# Fitting a minibinder to a helical patch on a DUF1890 protein

How does a binder grip a surface where small helix side chains lie among leucines, hydroxyl groups and a few charges? It has to cover the greasy parts while giving any polar group it buries a partner. That is the problem posed by this DUF1890 domain-containing protein from Methanosarcinales.

The target sequence: MIKSQKEYRVLLLLGCPEVPVQTSLAIYLTDLLDRKGAQVTIAGNNAALELVRTADPAGHYIKDTADLDTTIGALAGKDVDADICYVFIHNDAGVSYLATASALVSGESVGIIFGKNAQVLGQQCDDLGLTNIHAKAVHNPRPLKSKILSEVERWAASTK

The starting design, an 85-residue minibinder that faces the site with a β-sheet: MKIKKKITEEEEKELEEKVREIAKEFGIKIIKMFVRRLKDGNLIFVIFEKKSIYAVIVRPKEEGYELEFSNKNKKFSLTLELNLQ

Co-folded model of the target and the binder:
Amino acid sequence: MIKSQKEYRVLLLLGCPEVPVQTSLAIYLTDLLDRKGAQVTIAGNNAALELVRTADPAGHYIKDTADLDTTIGALAGKDVDADICYVFIHNDAGVSYLATASALVSGESVGIIFGKNAQVLGQQCDDLGLTNIHAKAVHNPRPLKSKILSEVERWAASTK
Amino acid sequence: MKIKKKITEEEEKELEEKVREIAKEFGIKIIKMFVRRLKDGNLIFVIFEKKSIYAVIVRPKEEGYELEFSNKNKKFSLTLELNLQ
């Protein structure tokens, strides 16, 4: 296994935690990225952050969290940046956050689209040229979990 | 010490119209535009033109507004000062 010597900054933007799989998939993605040597920050509203923290009470996975709207403001002010930003999307607000991240982040922005409307939201992103992965994942994380793994491998290969 | 003015909903609509006018003058054909209020009181407009994405950050000033247009892929950046009439 080849260790990366460059520390990449990765930003995760969470939506409102209305769909059960978001918290578990956010932690899964964080673990994958951490194993690749990335520094991960999870940005979300209070409810989303409370759920990820509650799921990780010992802080084994979640090392850095921030308020979602504060983070967007910091990106706009150029106080914060990322090599890649993953945006969790289950509704139109998520598409708007992906659009915003795509405009502000120096690196890549990729939508992670889930929930019962994932196909429609994926098409909306495709129409705008917004890179995304999607699966109808409400309670069952498996279809999106495999796509997340493939996406992390894609990104890790691109950083070499 | 200067305190940023809060952008009202009416001002947001007027700013949207100005952003569209300025984009037209630059030859930007808007396919989709998103607006978002930032926590610091600024606005951001995100403009899609086919495969291009523009950001327009609107910062309220004591007198008027500062508009910063940018597109990271085209290395385009322009800052304008604006007063609504």

All structures and affinity rankings here are computed, and no experiment supports them. Each candidate makes swaps in the binder and is compared with the best design so far.

## The sheet and its loops

What does K50V do in a binder loop? Predicted affinity is much lower. Neither lysine nor valine holds a steady contact with the target. Elsewhere, the binder's I57 loses the target's A76, but the contacts do not explain so large a drop.

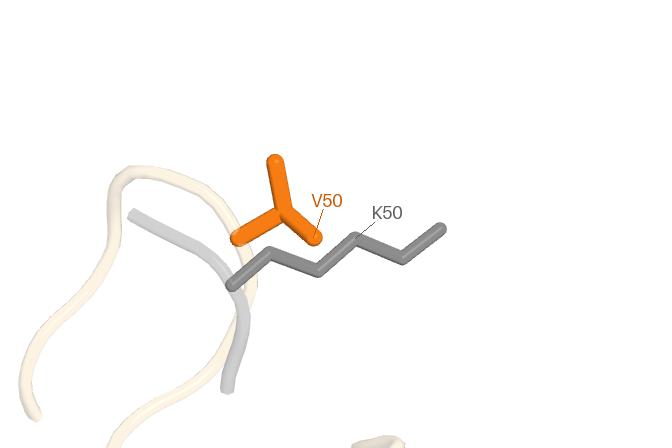
K50V has no target residue near enough to draw; in all close-ups, old side chains are gray, new ones orange and target residues blue. In every panel, a dashed line is a polar contact in that particular model; only those that persist from model to model count as bonds in the text.

How do F34L, F48M and K72I fare together? They leave predicted affinity far lower. Originally both phenylalanines cover the target's A99 and L128, while K72 hydrogen-bonds to its backbone at S102, V105 and G107, which an isoleucine side chain cannot do. The candidate cannot be placed reliably, so its new contacts are unknown.

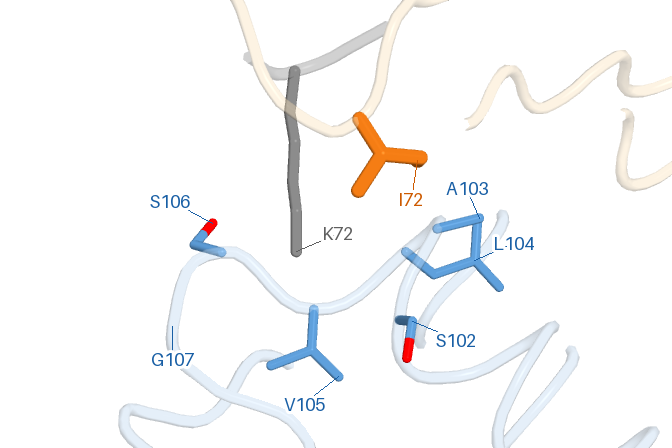
K72I, laid onto the earlier design's pose, beside target residues S102 to G107.

What about R36Y, I53V and E68A? Predicted affinity is again much lower. The old residues supply hydrogen bonds to the target's S96, Y97 and T100, contact with its A103, and a salt bridge to its K78, respectively. The binding arrangement is now uncertain, and no single swap can be blamed.

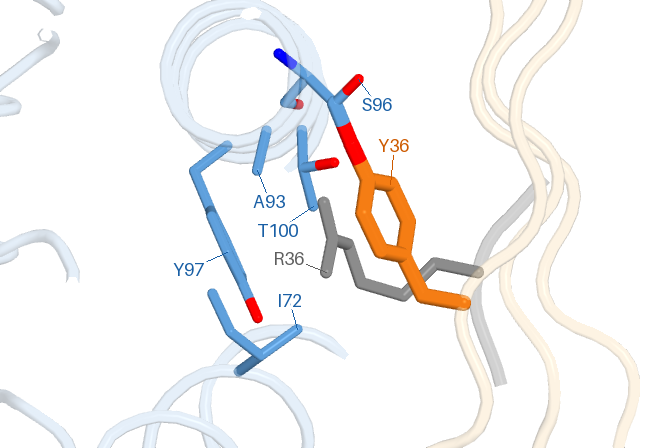
R36Y with the target's S96, Y97 and T100.

Where do R36H, K39H, I53L and I57D lead? To a far lower predicted affinity. H36 still hydrogen-bonds to the target's S96 and T100, and L53 adds contact with its S102. However, H39 gives up lysine's salt bridge to the target's D67, and D57 only grazes its A76. Trading an ion pair away and putting charge beside alanine may both be costly.

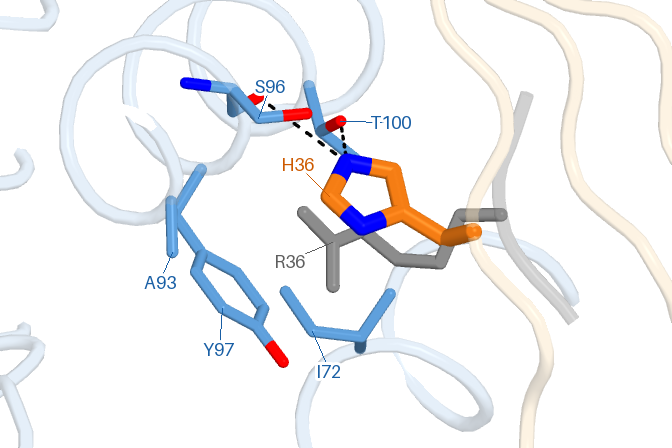
R36H with the target's S96, Y97 and T100.

## Around the target's leucines

What happens with F48I alone? Predicted affinity is higher, and this becomes the best design so far. Isoleucine keeps the target's L128 and L130 but lets go of its A99. The binder's V46 now reaches the target's T100, while R36 loses its hydrogen bond there. A smaller hydrophobic side chain may let the sheet settle more comfortably.

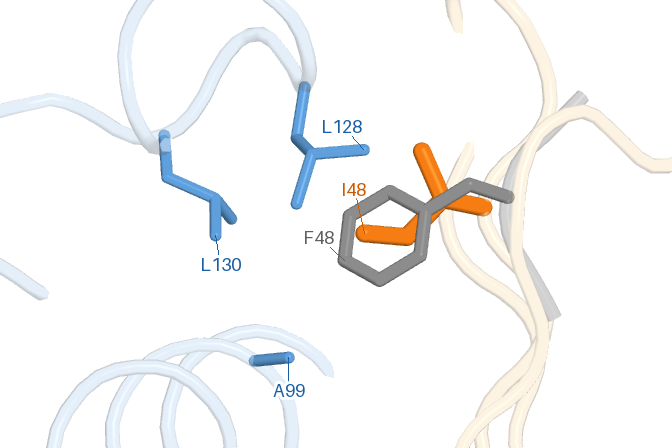
F48I with the target's A99, L128 and L130.

And I48D at the same spot? Predicted affinity comes out much lower. Aspartate still meets the target's L128 but loses L130, and the binder's V46 leaves the target's A103. Shielding a carboxylate from water against leucine is probably expensive.

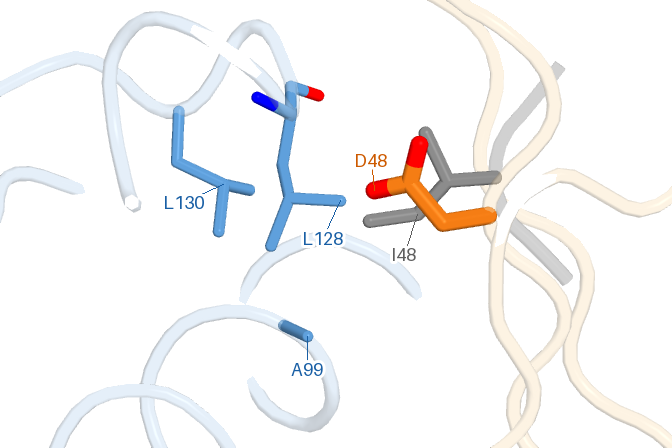
I48D with the target's A99, L128 and L130.

## The middle of the site and its rims

How does the design respond to I31L, R36K, I53E and A55R? Its predicted affinity is far lower. L31 gains firmer contact with the target's L128, but K36 keeps the hydrogen bond to its S96 without the one to Y97. E53 puts a charge against the target's A103, and R55 approaches its similarly charged K78. Either placement could be unfavorable.

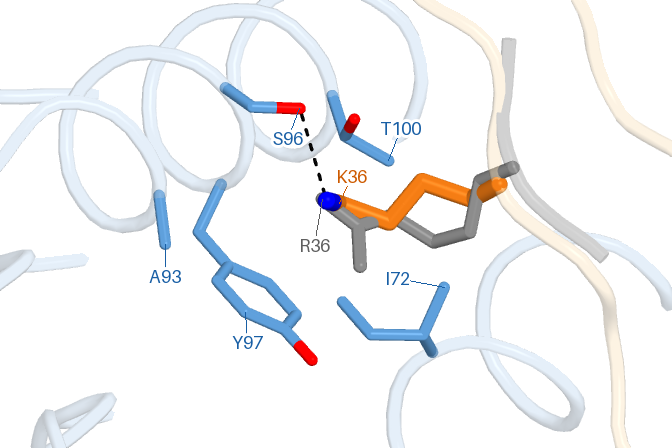
R36K with the target's S96, Y97 and T100.

What comes of I31R, R36W, K39R and L43V? A much lower predicted affinity. R31 finds the target's D127 backbone, R39 preserves the salt bridge to its D67, and position 43 stays out of contact. W36 hydrogen-bonds to the target's T100 instead of S96 and Y97. Binder contacts with the target's A103, L104 and L130 disappear, perhaps because the bulky ring shifts the sheet.

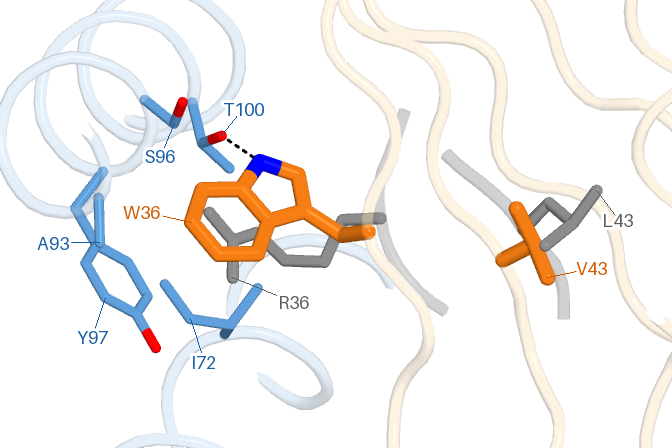
R36W and L43V, with the target's S96, Y97 and T100.

Does R36W behave differently alongside K29E, K32R and K39S? Predicted affinity is still far lower. Tryptophan makes the same contacts, and the same hydrophobic ones vanish. In addition, R32 leaves the target's L128, and short, neutral S39 abandons its D67, D69 and T70. Position 29 has no steady contact either way.

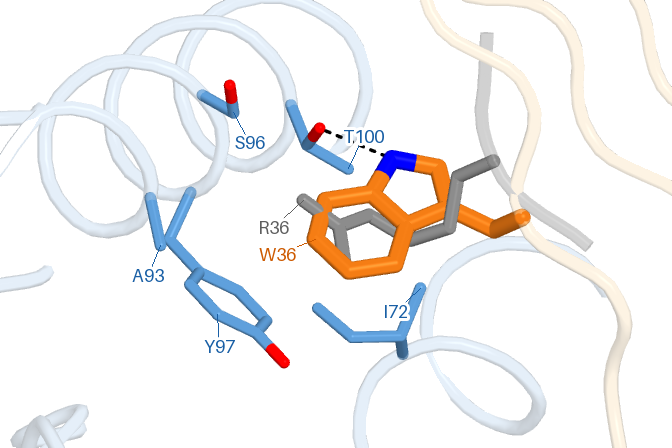
R36W with the target's I72, S96, Y97 and T100.

What is the effect of L38Q, I53V, E68Q and K72T? Predicted affinity ends up much lower. The glutamines at 38 and 68 gain hydrogen bonds to the target's backbone at D69 and A76, and V53 exchanges its S102 for A99. T72 loses lysine's bonds to the target's S102, V105 and G107, probably because it is too short to reach.

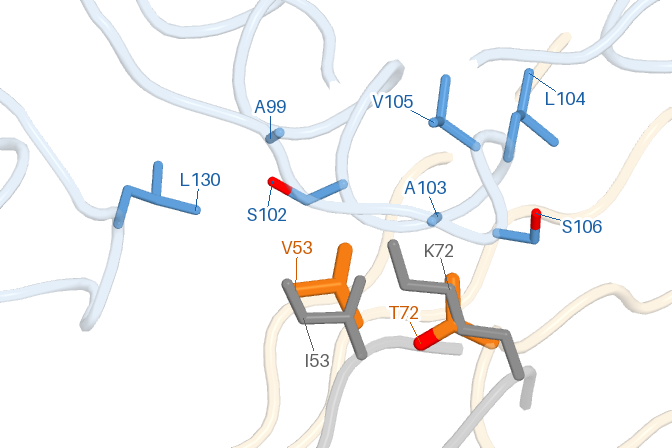
K72T and I53V, with the target's A99, S102, A103 and V105.

How about K32V, K39N, I44W and I57M? This candidate has far lower predicted affinity. V32 retains the target's L128, and W44 spreads from its L104 onto I72, A76 and T100. Yet N39 cannot form the salt bridge to the target's D67, M57 only brushes its A76, and contacts with its A103 and L130 go. More contact at one position need not improve the whole fit.

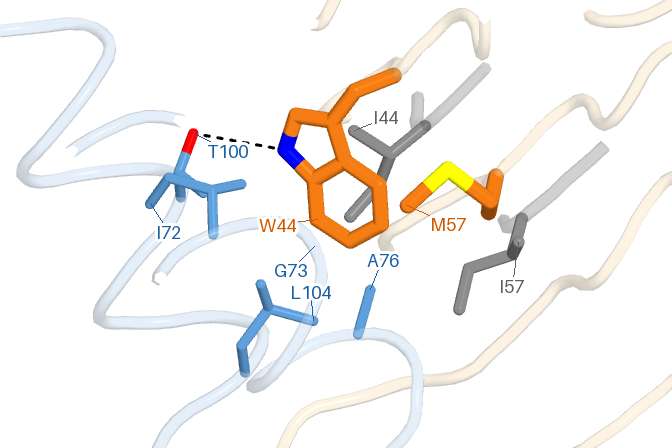
I44W and I57M, with the target's I72, A76, T100 and L104.

What does R36Y do on its own? Predicted affinity is lower. Tyrosine rests against the target's Y97 but lacks arginine's hydrogen bonds to S96 and Y97, and the binder's I44 slips off the target's L104. Ring contact alone seems a poor substitute for those polar partners.

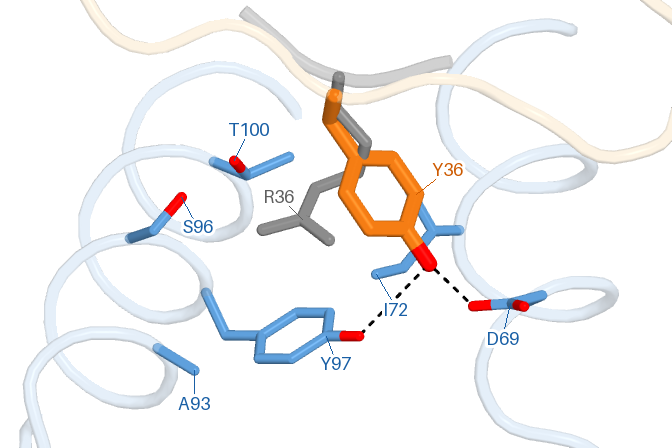
R36Y with the target's D69, S96, Y97 and T100.

What follows from R36T, I44M, V46A and K72E? Predicted affinity is much lower. M44 adds the target's T100, but A46 loses T100 and A103, keeping only A99. T36 and E72 forfeit their predecessors' hydrogen bonds. Threonine probably falls short, while glutamate cannot donate to backbone carbonyls as lysine can.

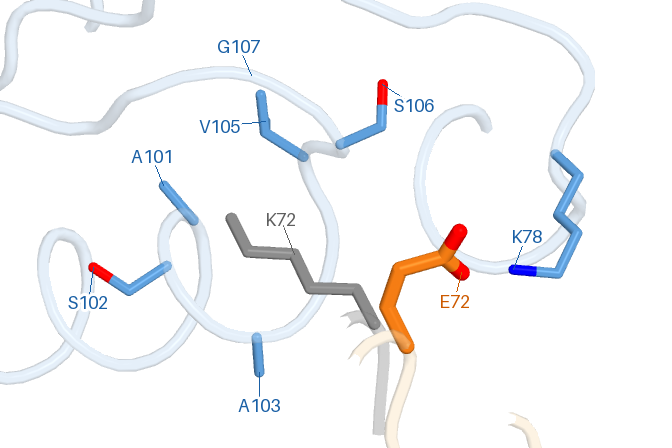
K72E with the target's S102, A103, V105, S106 and G107.

How do I31T, F34Y and L38W compare? They give a far lower predicted affinity. T31 and Y34 both lose touch with the target's L128. W38 presses on its G73 and A76, which leucine only skims, while the neighboring K39 loses its salt bridge to the target's D67. The added bulk may displace that loop.

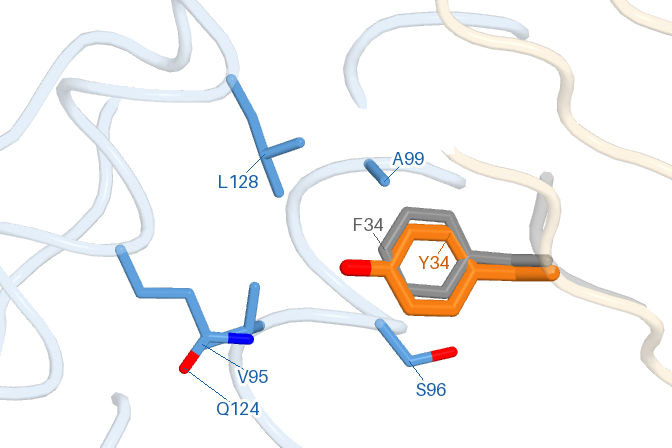
F34Y with the target's V95, S96, A99 and L128.

What do I31R, R36Q and N42V bring? Predicted affinity is higher, and all three are carried forward. R31 replaces a glancing contact with a hydrogen bond to the target's D127 backbone. Q36 bonds to the target's S96, through both side chain and backbone, and to T100, while position 42 remains out of contact.

The binder's F34 also gains the target's V95, and L38 gains its D69 and I72, although contacts with its A103 and L104 loosen. Glutamine's amide plausibly suits these hydroxyl groups, but the credit belongs to the set.

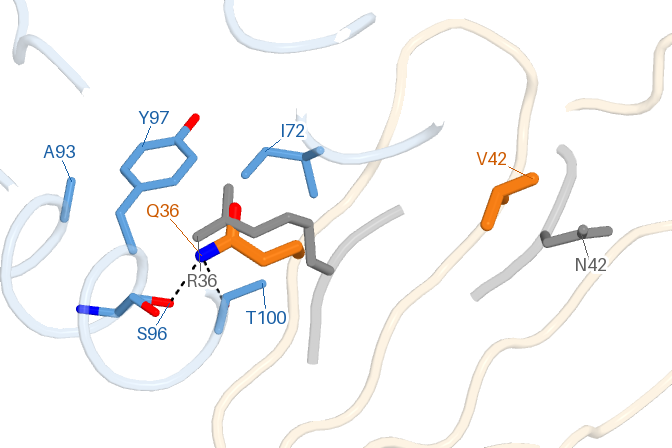
R36Q and N42V, with the target's S96, Y97 and T100.

## The acidic edge and the outskirts

What if R31D, K39E and I44Y come next? Predicted affinity is much lower. D31 loses the bond to the target's D127, and E39 brings negative charge near its D67 and D69, where repulsion is likely. Y44 makes firmer contact than isoleucine, on the target's I72 and T100, but the binder's F34 loses the target's V95 and L128.

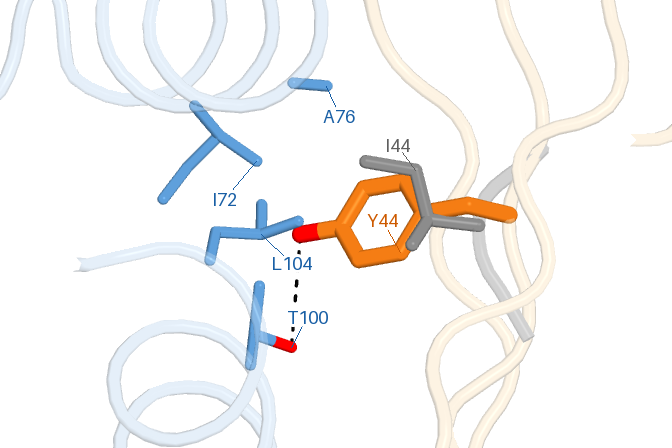
I44Y with the target's I72, A76, T100 and L104.

And with K39R, D40S, K50P and S70L? Predicted affinity is higher, making this the best design so far. Lysine's contacts at this stage are with the target's D69; R39 keeps them and forms salt bridges to both D67 and D69. D40S removes a negative charge nearby. L70 just skims the target's K78, P50 makes no steady contact, and the binder's I48 loses the target's L130. Better charge matching is a likely reason, though no swap is isolated.

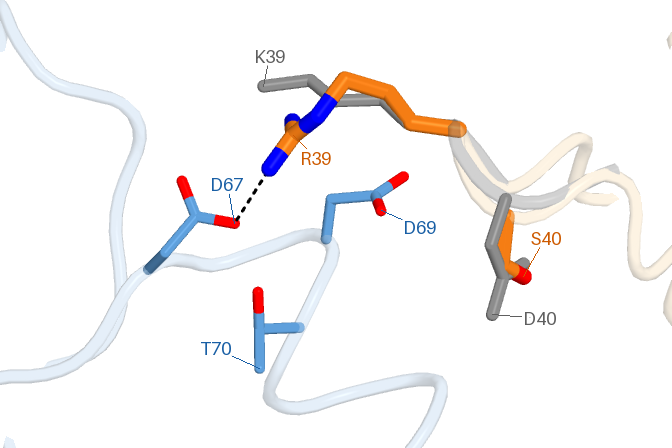
K39R and D40S, with the target's D67, D69 and T70.

Does K6Q matter? Predicted affinity is essentially unchanged, and the swap is not kept. Neither side chain at this binder loop position has a steady contact with the target.

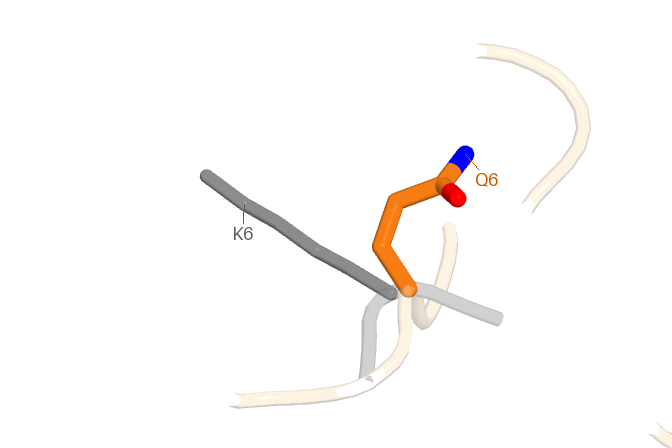
K6Q, with no target residue close enough to draw.

## What this target wants

The best design overall carries I31R, R36Q, K39R, D40S, N42V, F48I, K50P and S70L. Its interface is modelled with confidence, and its predicted affinity is far higher than the starting design's.

Its sequence: MKIKKKITEEEEKELEEKVREIAKEFGIKIRKMFVQRLRSGVLIFVIIEPKSIYAVIVRPKEEGYELEFLNKNKKFSLTLELNLQ

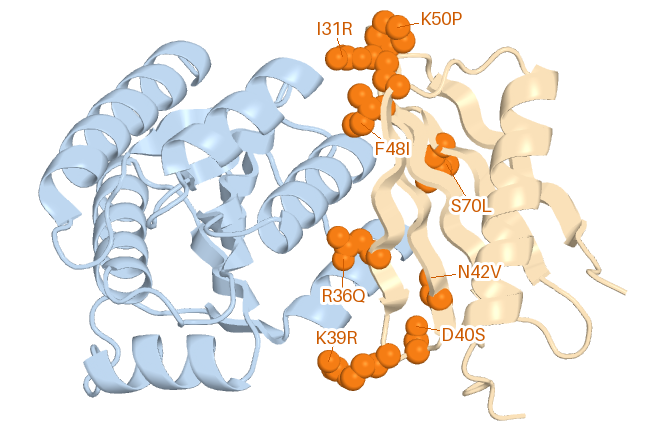
The final complex, with the target pale blue, the binder pale orange and side chains that differ from the start as orange spheres.

The predictions favor a hydrophobic center with polar anchors around it. The binder's F34 covers the target's V95, S96, A99 and L128, while its V46, I53, I57 and L38 meet the neighboring helix surfaces. At binder position 48, isoleucine is preferred to phenylalanine and strongly preferred to aspartate.

For anchors, the predictions favor glutamine at binder position 36 facing the target's S96 and T100, arginine at 39 facing its D67 and D69, and long donors at 31 and 72 reaching its backbone. The evidence for these comes mostly from grouped swaps, and both arginines also appear in a much poorer candidate, so context matters.

They disfavor like charges side by side, acids against hydrophobic patches, shortened anchors, and bulky rings at binder positions 36, 38 and 44, though only tyrosine at 36 is tested alone.